Minibinder design against a Hymenobacter lipocalin-like domain-containing protein

Target, a lipocalin-like domain-containing protein from Hymenobacter (possibly a single domain of it): MRLVFVLLMVGSLMSCQKDSTAASAAALLPGDWYQQSVTFYHYDLEGRLRSEQTSPSGPHNKLMVTDSTIAYYSDISSGPGPGPTPGQWVVRRYSLQGDTIRYVNDGRPEVIKEISAHRLVLHHPGRAAITPGFSTGYSEHDATYTR

Starting binder: MKIKNLKIAKVKVLDATIEGNELTIKVKKKDYKKVLKKIIKHSDKLNSDEGARLVILTKEGKDYYELNIRVKNAKDSVLKNLEEKSPEALDFLQ

In silico complex, binder last:
């Protein structure tokens, strides 16, 4: 009776393990990711989607992700000049809570919308932009990466 | 303050200067990625304050990258008082 009961419990665990959840976001997220595009979503004050625009990323935008840090590289504008565009890495410590990337400092969380071995889509939640005298909504964006 | 013979990721950097909580180095282009990865990997040792962040400004020269490494919003960091500390405080980057 005990042996049959244990085998049933093991079978249930193996059945849960045979879905693809073994490839977790934590296992896939580390590595180098190269930004391909950014999709902006603009909503009115009633929450209706008013525009959706996908633009190519900057040519050098990328992530280096370790088990505990995310470093984001982007070009910076340092004023007019003929030389190569300077850039910066911003390095932050993070934890992963489900599909949510939370930074140790008070940075805004980012949500993993998609992840696979070769594709990552990070959702950046927006805030309402309220301009006095204008009817404005809010915007948010998705950043798409490959490797 | 100039730092002579600084090694990061077993690579001798071309030039190293500390001023305040900023470290400025020059690295050969071939060494850039491994030096950068070492700094990123050990960012918690450069900055013990959980609320702080590490910013690495990059500028591409002809034969080198210039990296300016800063700790922002730090209450305490290895870089903050490095003038009072010895260059050996950076040995964890070797």
């Amino acid at each position: 009776m005990r042996l049959v009961f244990v085998l049933l419990m093991v079978g249930s665990l193996m059945s849960c393990q045979k879905d693809s959840t073994a490839a977790s976001a934590a296992a896939l997220l580390p590595g180098d990711w190269y930004q391909q595009s950014v999709t902006f979503y603009h909503y009115d004050l009633e929450g209706r989607l008013r525009s959706e625009q996908t633009s190519p990323s900057g040519p050098h935008n990328k992530l280096m992700v370790t088990d505990s840090t995310i470093a984001y590289y982007s070009d910076i504008s340092s004023g007019p000049g003929p030389g190569p565009t300077p850039g910066q890495w911003v390095v932050r410590r993070y934890s992963l809570q489900g599909d949510t990337i939370r930074y140790v400092n008070d940075g805004r969380p980012e949500v993993i919308k998609e992840i696979s071995a070769h594709r990552l889509v990070l959702h950046h939640p927006g805030r309402a932009a309220i301009t006095p005298g204008f009817s404005t909504g809010y915007s948010e964006h998705d950043a798409t990466y490959t490797r | 303050m100039k730092i002579k013979n600084l090694k990061i990721a077993k690579v001798k950097v071309l030039d190293a200067t500390i001023e305040g909580n900023e470290l400025t180095i020059k690295v050969k282009k071939k060494d850039y990625k491994k030096v950068l990865k070492k700094i990123i990997k050990h960012s918690d040792k450069l900055n013990s304050d959980e609320g702080a962040r590490l910013v690495i400004l990059t500028k591409e020269g002809k034969d080198y990258y210039e990296l300016n490494i800063r700790v922002k919003n730090a209450k305490d960091s290895v870089l903050k008082n490095l003038e009072e500390k010895s260059p050996e405080a950076l040995d964890f980057l070797q």

The structures and binding effects reported here, however plausible, were computed and not measured.

Trial 1. The mutation was L57F, in the binder's third strand, where the leucine packed against target Q88. With L57F present, the binder's hold on the target was predicted to stay about the same. The phenylalanine kept the Q88 contact and also reached target I76. The extra nonpolar surface apparently added little at this spot, and the mutation was not kept.

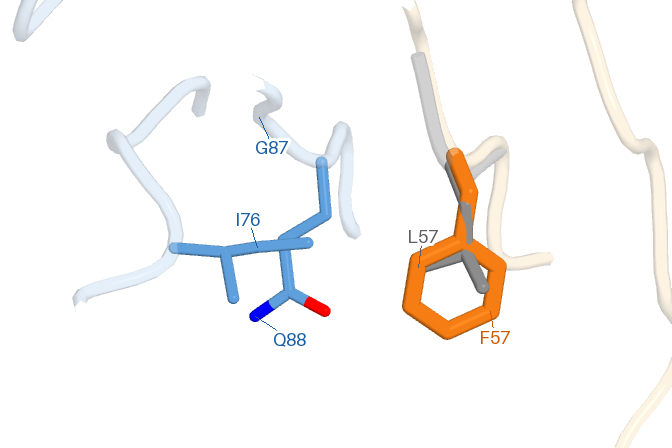
L57F near target I76, G87 and Q88, with the old side chain in gray, the new one in orange and target residues in blue. Only one of the repeated predictions is pictured each time, with dashes for its possible hydrogen bonds; the discussion ignores those that don't recur across predictions.

Trial 2. K37H and I56N were made together. K37, in the binder's first helix, formed a salt bridge with target D32 and lay against target M64. I56, in the third strand, packed on target W89 and was hydrogen-bonded to it backbone to backbone. Predicted affinity for the double mutant was flagged as far down. The variant could not be placed reliably on the target, so its contacts were unknown. A polar asparagine is a poor substitute for isoleucine against a tryptophan ring, which may have been the cause, but the two mutations were not separated. Both were dropped.

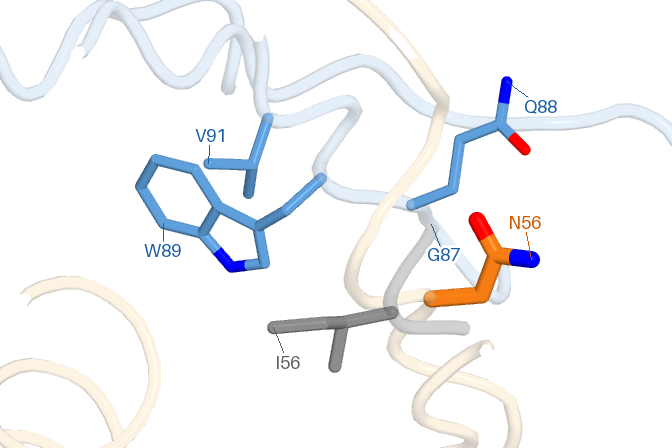
I56N, with the variant overlaid on the parent's pose, near target G87, Q88, W89 and V91.

Trial 3. K33E was combined with I56L. K33, in the first helix, had a salt bridge to target D32 and rested on target M64, while I56 paired with and packed against target W89. In a word, the predicted result was worse, and by a wide margin. E33 made no lasting contact with the target, although L56 kept both interactions with W89. Binder L36 came away from M64, and binder T58 lost its hydrogen bonds to target Y73 and the target G87 backbone. Leucine lacks the β-branching that suits isoleucine to a strand and may have shifted the fit, perhaps compounded by the charge reversal at 33. Neither mutation was carried forward.

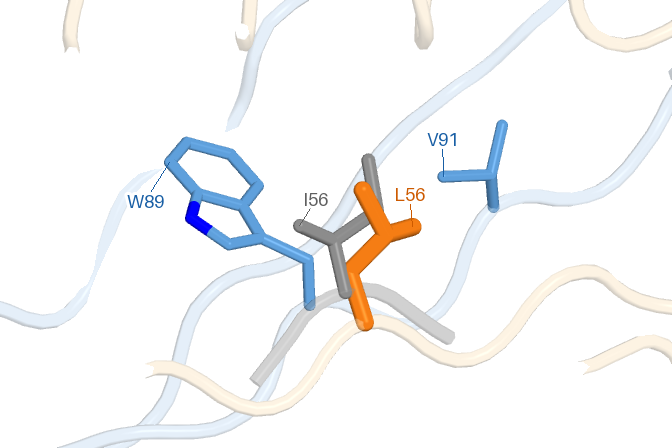
I56L beside target W89 and V91.

Trial 4. E50L changed a binder loop residue that packed against target V104. Predicted affinity was maintained. The leucine only grazed target V104 and N105, while binder R53 settled against target V90. A hydrophobic side chain might seem a natural partner for valine, but this loop probably did not hold it close enough to bury it. The parent sequence kept E50.

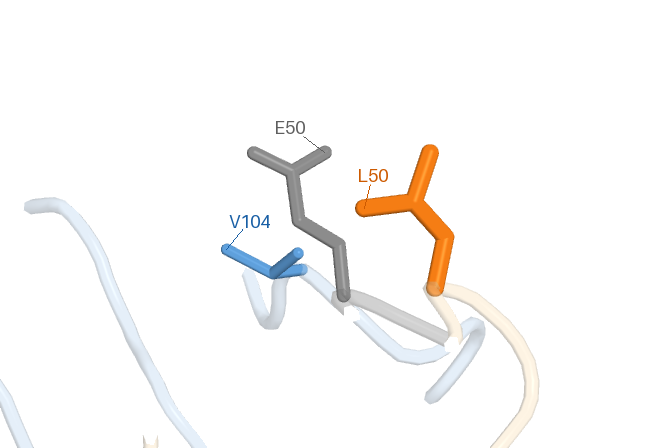
E50L beside target V104.

Trial 5. R53K altered a third-strand arginine that made only glancing contact with target V90, V91 and R92. With lysine there, the modelled grip on the target held about level. K53 brushed target V90, V91, N105 and D106, and the backbone of binder A52 gained a hydrogen bond to N105. Swapping one long, positive side chain for another seemed to leave the position just as loosely engaged. The mutation was set aside.

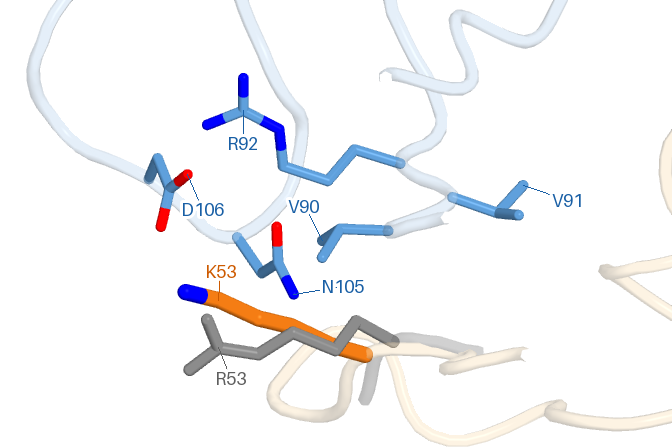
R53K among target V90, V91, R92, N105 and D106.

Trial 6. R53E reversed the charge of the same arginine, with its light contacts to target V90, V91 and R92. The predicted affinity flag for R53E read up. The glutamate packed against V90 and R92 and hydrogen-bonded to target N105. Elsewhere, binder I40 gained contact with target M64, and binder N47 made a backbone hydrogen bond to target R93. No salt bridge appeared, so the likely benefit was the removal of a positive charge next to R92, which let a shorter polar side chain sit closer. R53E entered the parent sequence.

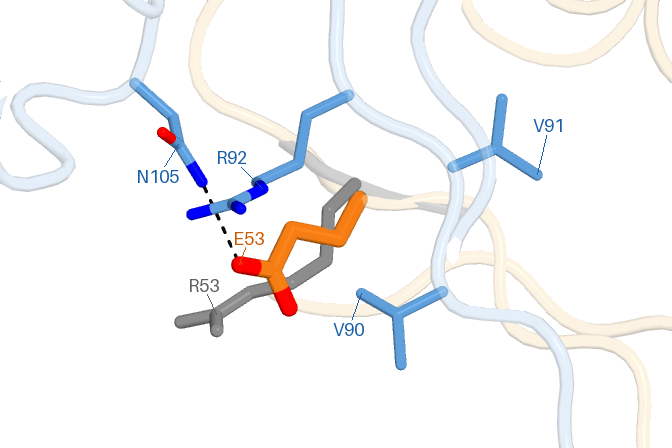
R53E among target V90, V91, R92 and N105.

Trial 7. E53Q and L57I were tried together in the third strand. E53 lay against target V90 and R92 and hydrogen-bonded to target N105, and L57 touched target Q88. The one-word summary of the prediction was neutral. Q53 retained only the V90 contact, while I57 touched both Q88 and target I76. The salt bridge from binder K37 to target D32 was lost, as was the bond from binder N47 to target R93. Unless the two mutations offset each other, position 53 did not need a negative charge as long as it was not positive. Neither was kept.

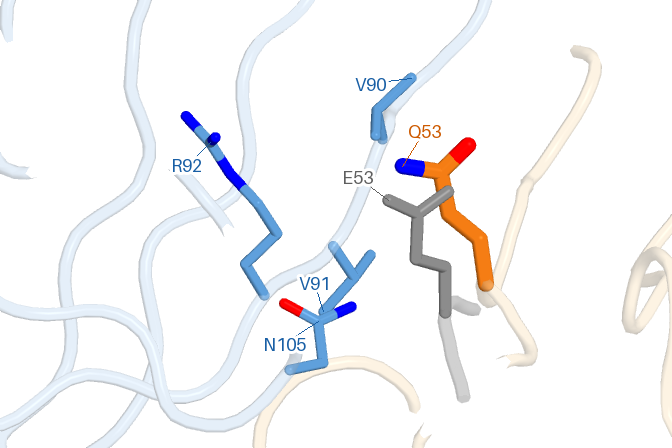
E53Q among target V90, V91, R92 and N105.

Trial 8. L57V shortened the leucine that rested on target Q88. Computed affinity was essentially unchanged. The valine gave up Q88 and packed against target I76 instead. With phenylalanine, isoleucine and valine all tolerated, position 57 appeared to accept nonpolar side chains of quite different sizes without rewarding any. The parent sequence retained L57.

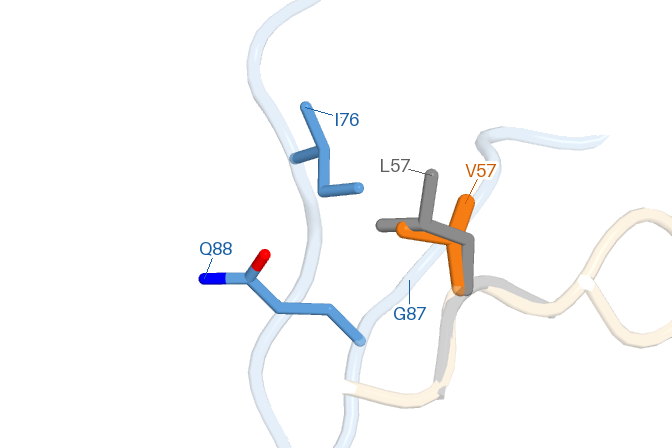
L57V near target I76, G87 and Q88.

Trial 9. T58Q changed a third-strand threonine that packed on target Y73 and hydrogen-bonded to it. The threonine also paired backbone to backbone with target G87 and made a further hydrogen bond to that backbone. With T58Q in place, the binder's hold was predicted to tighten. The glutamine kept the Y73 packing and the G87 pairing, and traded the other two hydrogen bonds for one to target W89. Binder I40 gained a backbone hydrogen bond to target T69, while binder N47 lost its bond to target R93. The longer side chain probably helped by lying along Y73 while its amide reached W89, linking two aromatic residues of the site. T58Q joined R53E in the parent sequence.

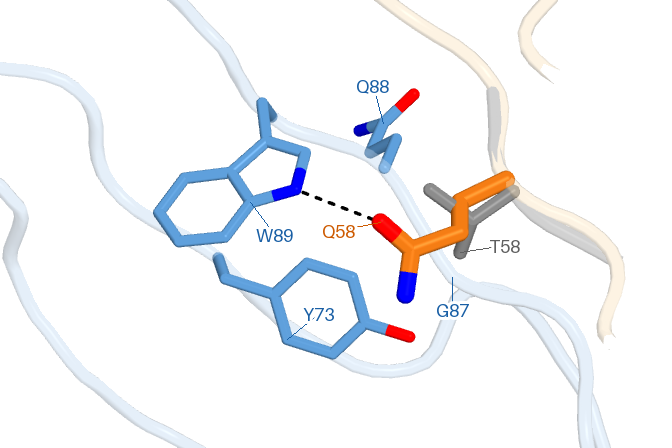
T58Q among target Y73, G87, Q88 and W89.

Trial 10. V55I added a carbon to a third-strand valine that touched target Q88. The flag on predicted affinity stayed flat. The isoleucine packed against target V90 instead, and a backbone hydrogen bond that binder E50 had been making to target N105 disappeared. One modest contact seemed simply to have replaced another, and the mutation was not adopted.

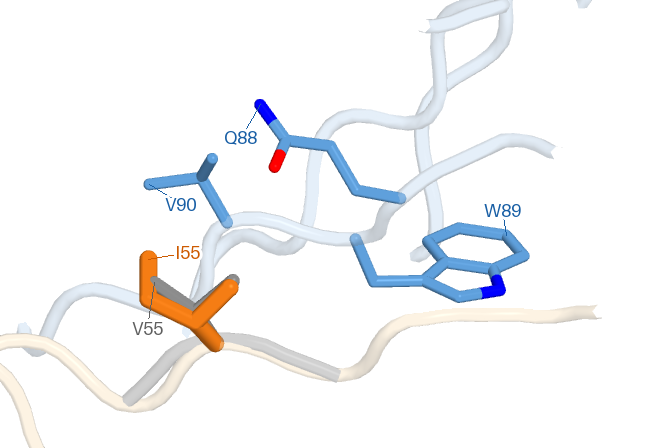
V55I near target Q88, W89 and V90.

Trial 11. K33E was paired with E53T. K33 formed a salt bridge with target D32 and packed on target M64, while E53 contacted target V90 and R92 and hydrogen-bonded to target N105. Put in a word, the predicted effect was neutral. E33 sat close to the like charge of D32, and T53 kept only the N105 bond. The links from binder I40 to target T69, binder E50 to N105 and binder V55 to target Q88 were also lost. The contacts did not explain why all this cost so little. The result cast suspicion on I56L for the drop in trial 3, although the parent sequence had changed since then. Both mutations were left out.

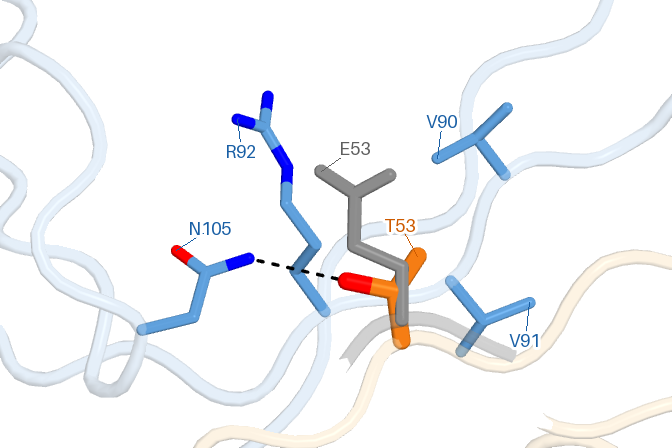
E53T among target V90, V91, R92 and N105.

Trial 12. Q94N shortened the binder's C-terminal residue, which had no persistent contact with the target. Predicted affinity remained about where it was. The asparagine did not engage the target either, as might be expected of a conservative change away from the interface. The backbone bond from binder E50 to target N105 again vanished, suggesting that it was marginal. Q94 stayed.

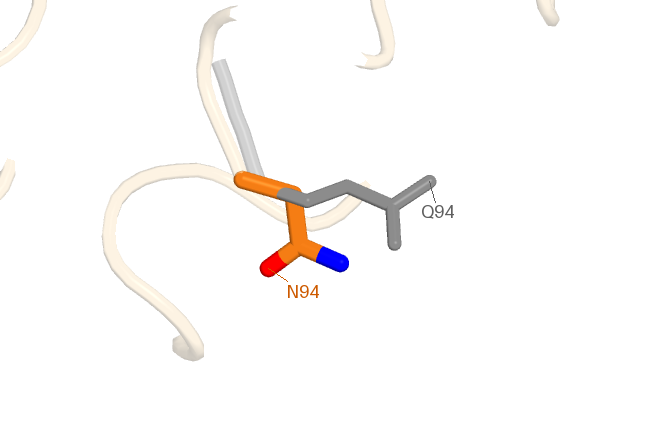
Q94N, with no target residue near enough to be drawn.

Trial 13. K37R and N47S were introduced together. In the parent sequence at this point, K37 packed against target M64 but no longer bridged to target D32, and N47, in a binder loop, had no steady partner on the target. With both mutations present, the hold on the target was predicted to strengthen. R37 restored the D32 salt bridge and stayed on M64, while S47 made no lasting contact. Binder K33 left M64 and hydrogen-bonded to target Y34, and the contacts from binder E50 to target N105 and binder V55 to target Q88 lapsed. The larger arginine may have filled the space by M64 better, or serine may have altered the loop, but neither was tested alone. Both entered the parent sequence.

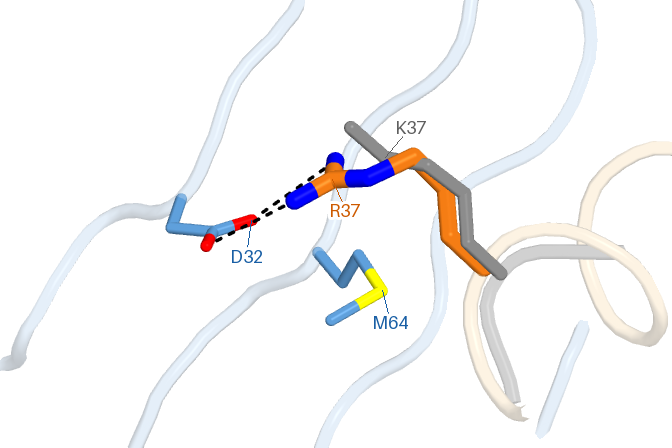
K37R beside target D32 and M64.

Trial 14. R37F replaced the helix arginine that bridged to target D32 and lay on target M64. Predicted affinity for R37F was flagged as level. The phenylalanine packed against M64 and target T66, and binder K33 returned to M64 at the expense of its bond to target Y34. Added packing appeared to make up for the missing salt bridge, suggesting that a large side chain over M64 could serve with or without a charge. R37 was retained.

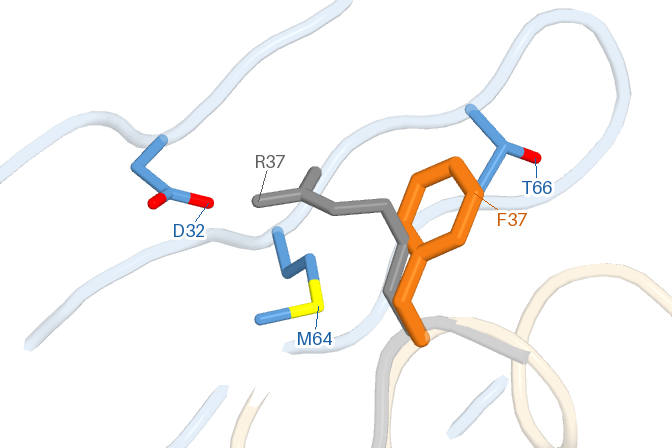
R37F near target D32, M64 and T66.

Trial 15. K41Y changed a first-helix lysine that only skimmed target T66, S68 and T69. The prediction could be summed up as neutral. The tyrosine packed on T66, binder I40 gained contact with target W89, and binder L57 did so with target Q88. Against that, binder K33 lost target Y34, binder L36 lost target M64, and I40 lost its backbone bond to T69. The ring seemed to redistribute the helix's contacts without improving the overall fit, and it was not kept.

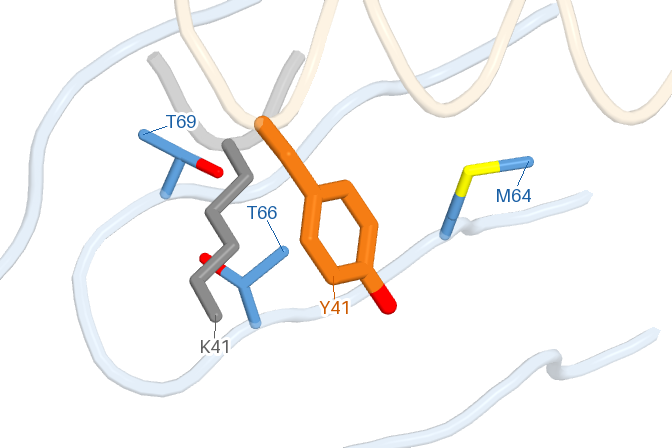
K41Y near target M64, T66 and T69.

Trial 16. K41R was made at the same lysine, on the fringe of target T66, S68 and T69. Modelled affinity was maintained. The arginine packed against T66 and formed a salt bridge with target D67. An ion pair at the rim of an interface competes with water, which may be why this one brought no clear gain. The parent sequence kept K41.

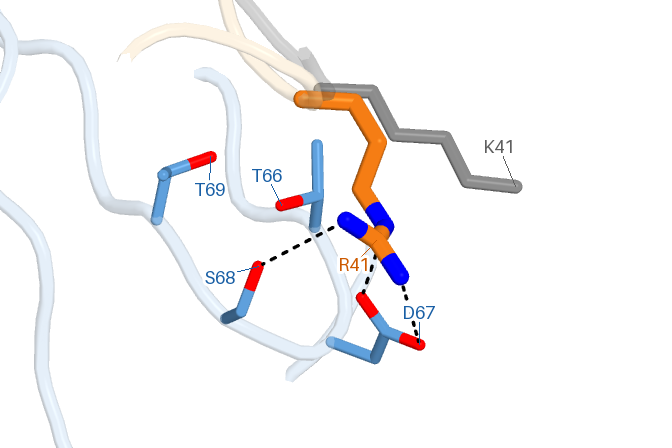
K41R near target T66, D67, S68 and T69.

Trial 17. I40V trimmed a first-helix isoleucine that packed against target M64, A71 and V91 and made a backbone hydrogen bond to target T69. With valine in its place, the binder's hold was predicted to remain much the same. V40 preserved all of those contacts, while binder K33 again exchanged target Y34 for M64. This hydrophobic patch was apparently served well enough by either β-branched side chain. The mutation was not carried forward.

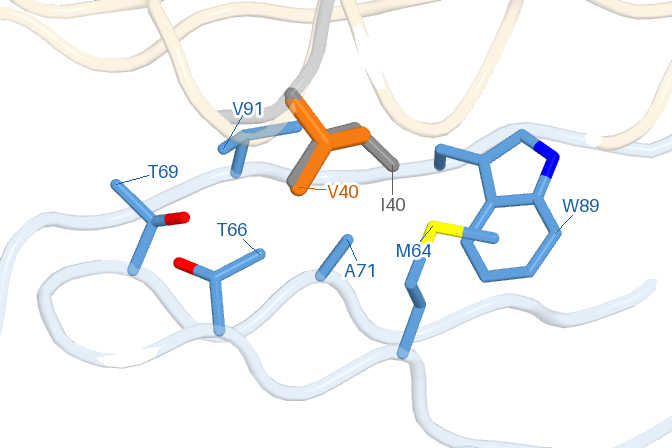
I40V among target M64, T66, T69, A71, W89 and V91.

Trial 18. V55L enlarged the third-strand valine, which by now only brushed target Q88 and W89. The predicted affinity flag read flat. The leucine packed against Q88, binder S43 gained a backbone hydrogen bond to target R93, and binder E53 packed against target N105. As with isoleucine, the extra bulk probably buried too little surface to matter, and V55 was retained.

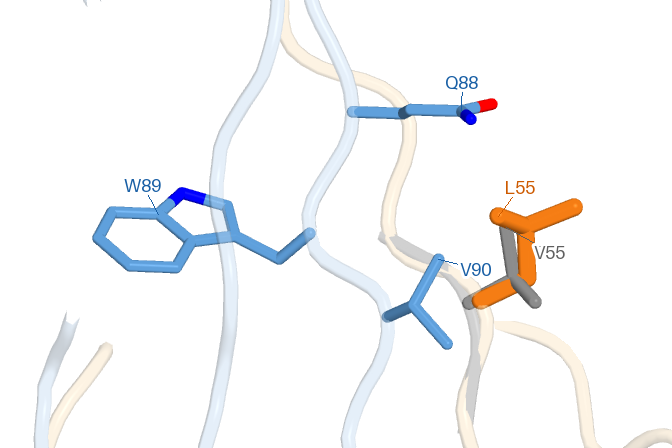
V55L near target Q88, W89 and V90.

The best design overall was the parent sequence from trial 13, carrying K37R, N47S, E53 in place of R53, and T58Q. It was predicted to bind far better than the starting binder, and its interface was modelled with confidence.

Final binder: MKIKNLKIAKVKVLDATIEGNELTIKVKKKDYKKVLRKIIKHSDKLSSDEGAELVILQKEGKDYYELNIRVKNAKDSVLKNLEEKSPEALDFLQ

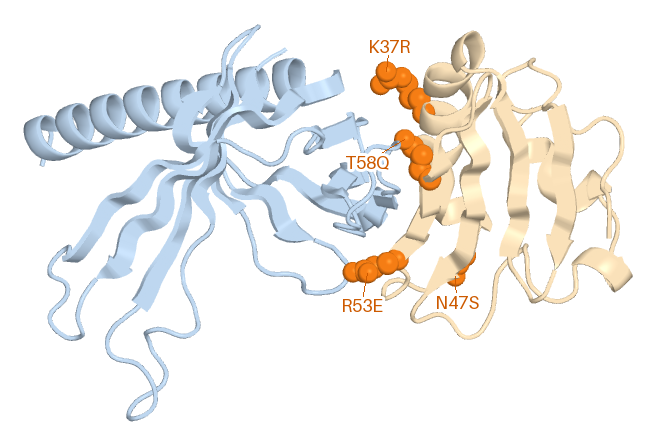
The whole final complex, with the target in pale blue, the binder in pale orange and the side chains that differ from the start as orange spheres.

The predictions favored a binder that paired a strand with the target's own, through the backbones of binder L54, I56 and Q58 against target V91, W89 and G87. Along that strand they favored isoleucine at 56 against W89, glutamine at 58 spanning target Y73 and W89, and a polar side chain without positive charge at 53, beside target R92 and N105. Glutamate gave the predicted gain at 53, and glutamine and threonine matched it in double mutants. The models argued against arginine or lysine there, and for caution at 56, since both large losses included a mutation of I56, though never on its own.

On the binder's first helix, the predictions favored a β-branched hydrophobic residue at 40 for the patch formed by target M64, A71 and V91, and a large side chain at 37 over M64, either arginine reaching target D32 or phenylalanine reaching target T66. Binder K33 also paired with D32, although that bridge appeared dispensable in one background. Binder Y32 and L36 contacted W89, and binder D44, D49 and E60 touched target R93 or P84, but none was varied, so their preferences remained unknown. The substitutions tried at binder positions 41, 50, 55 and 57 left predicted affinity about level, even when they added packing or a salt bridge.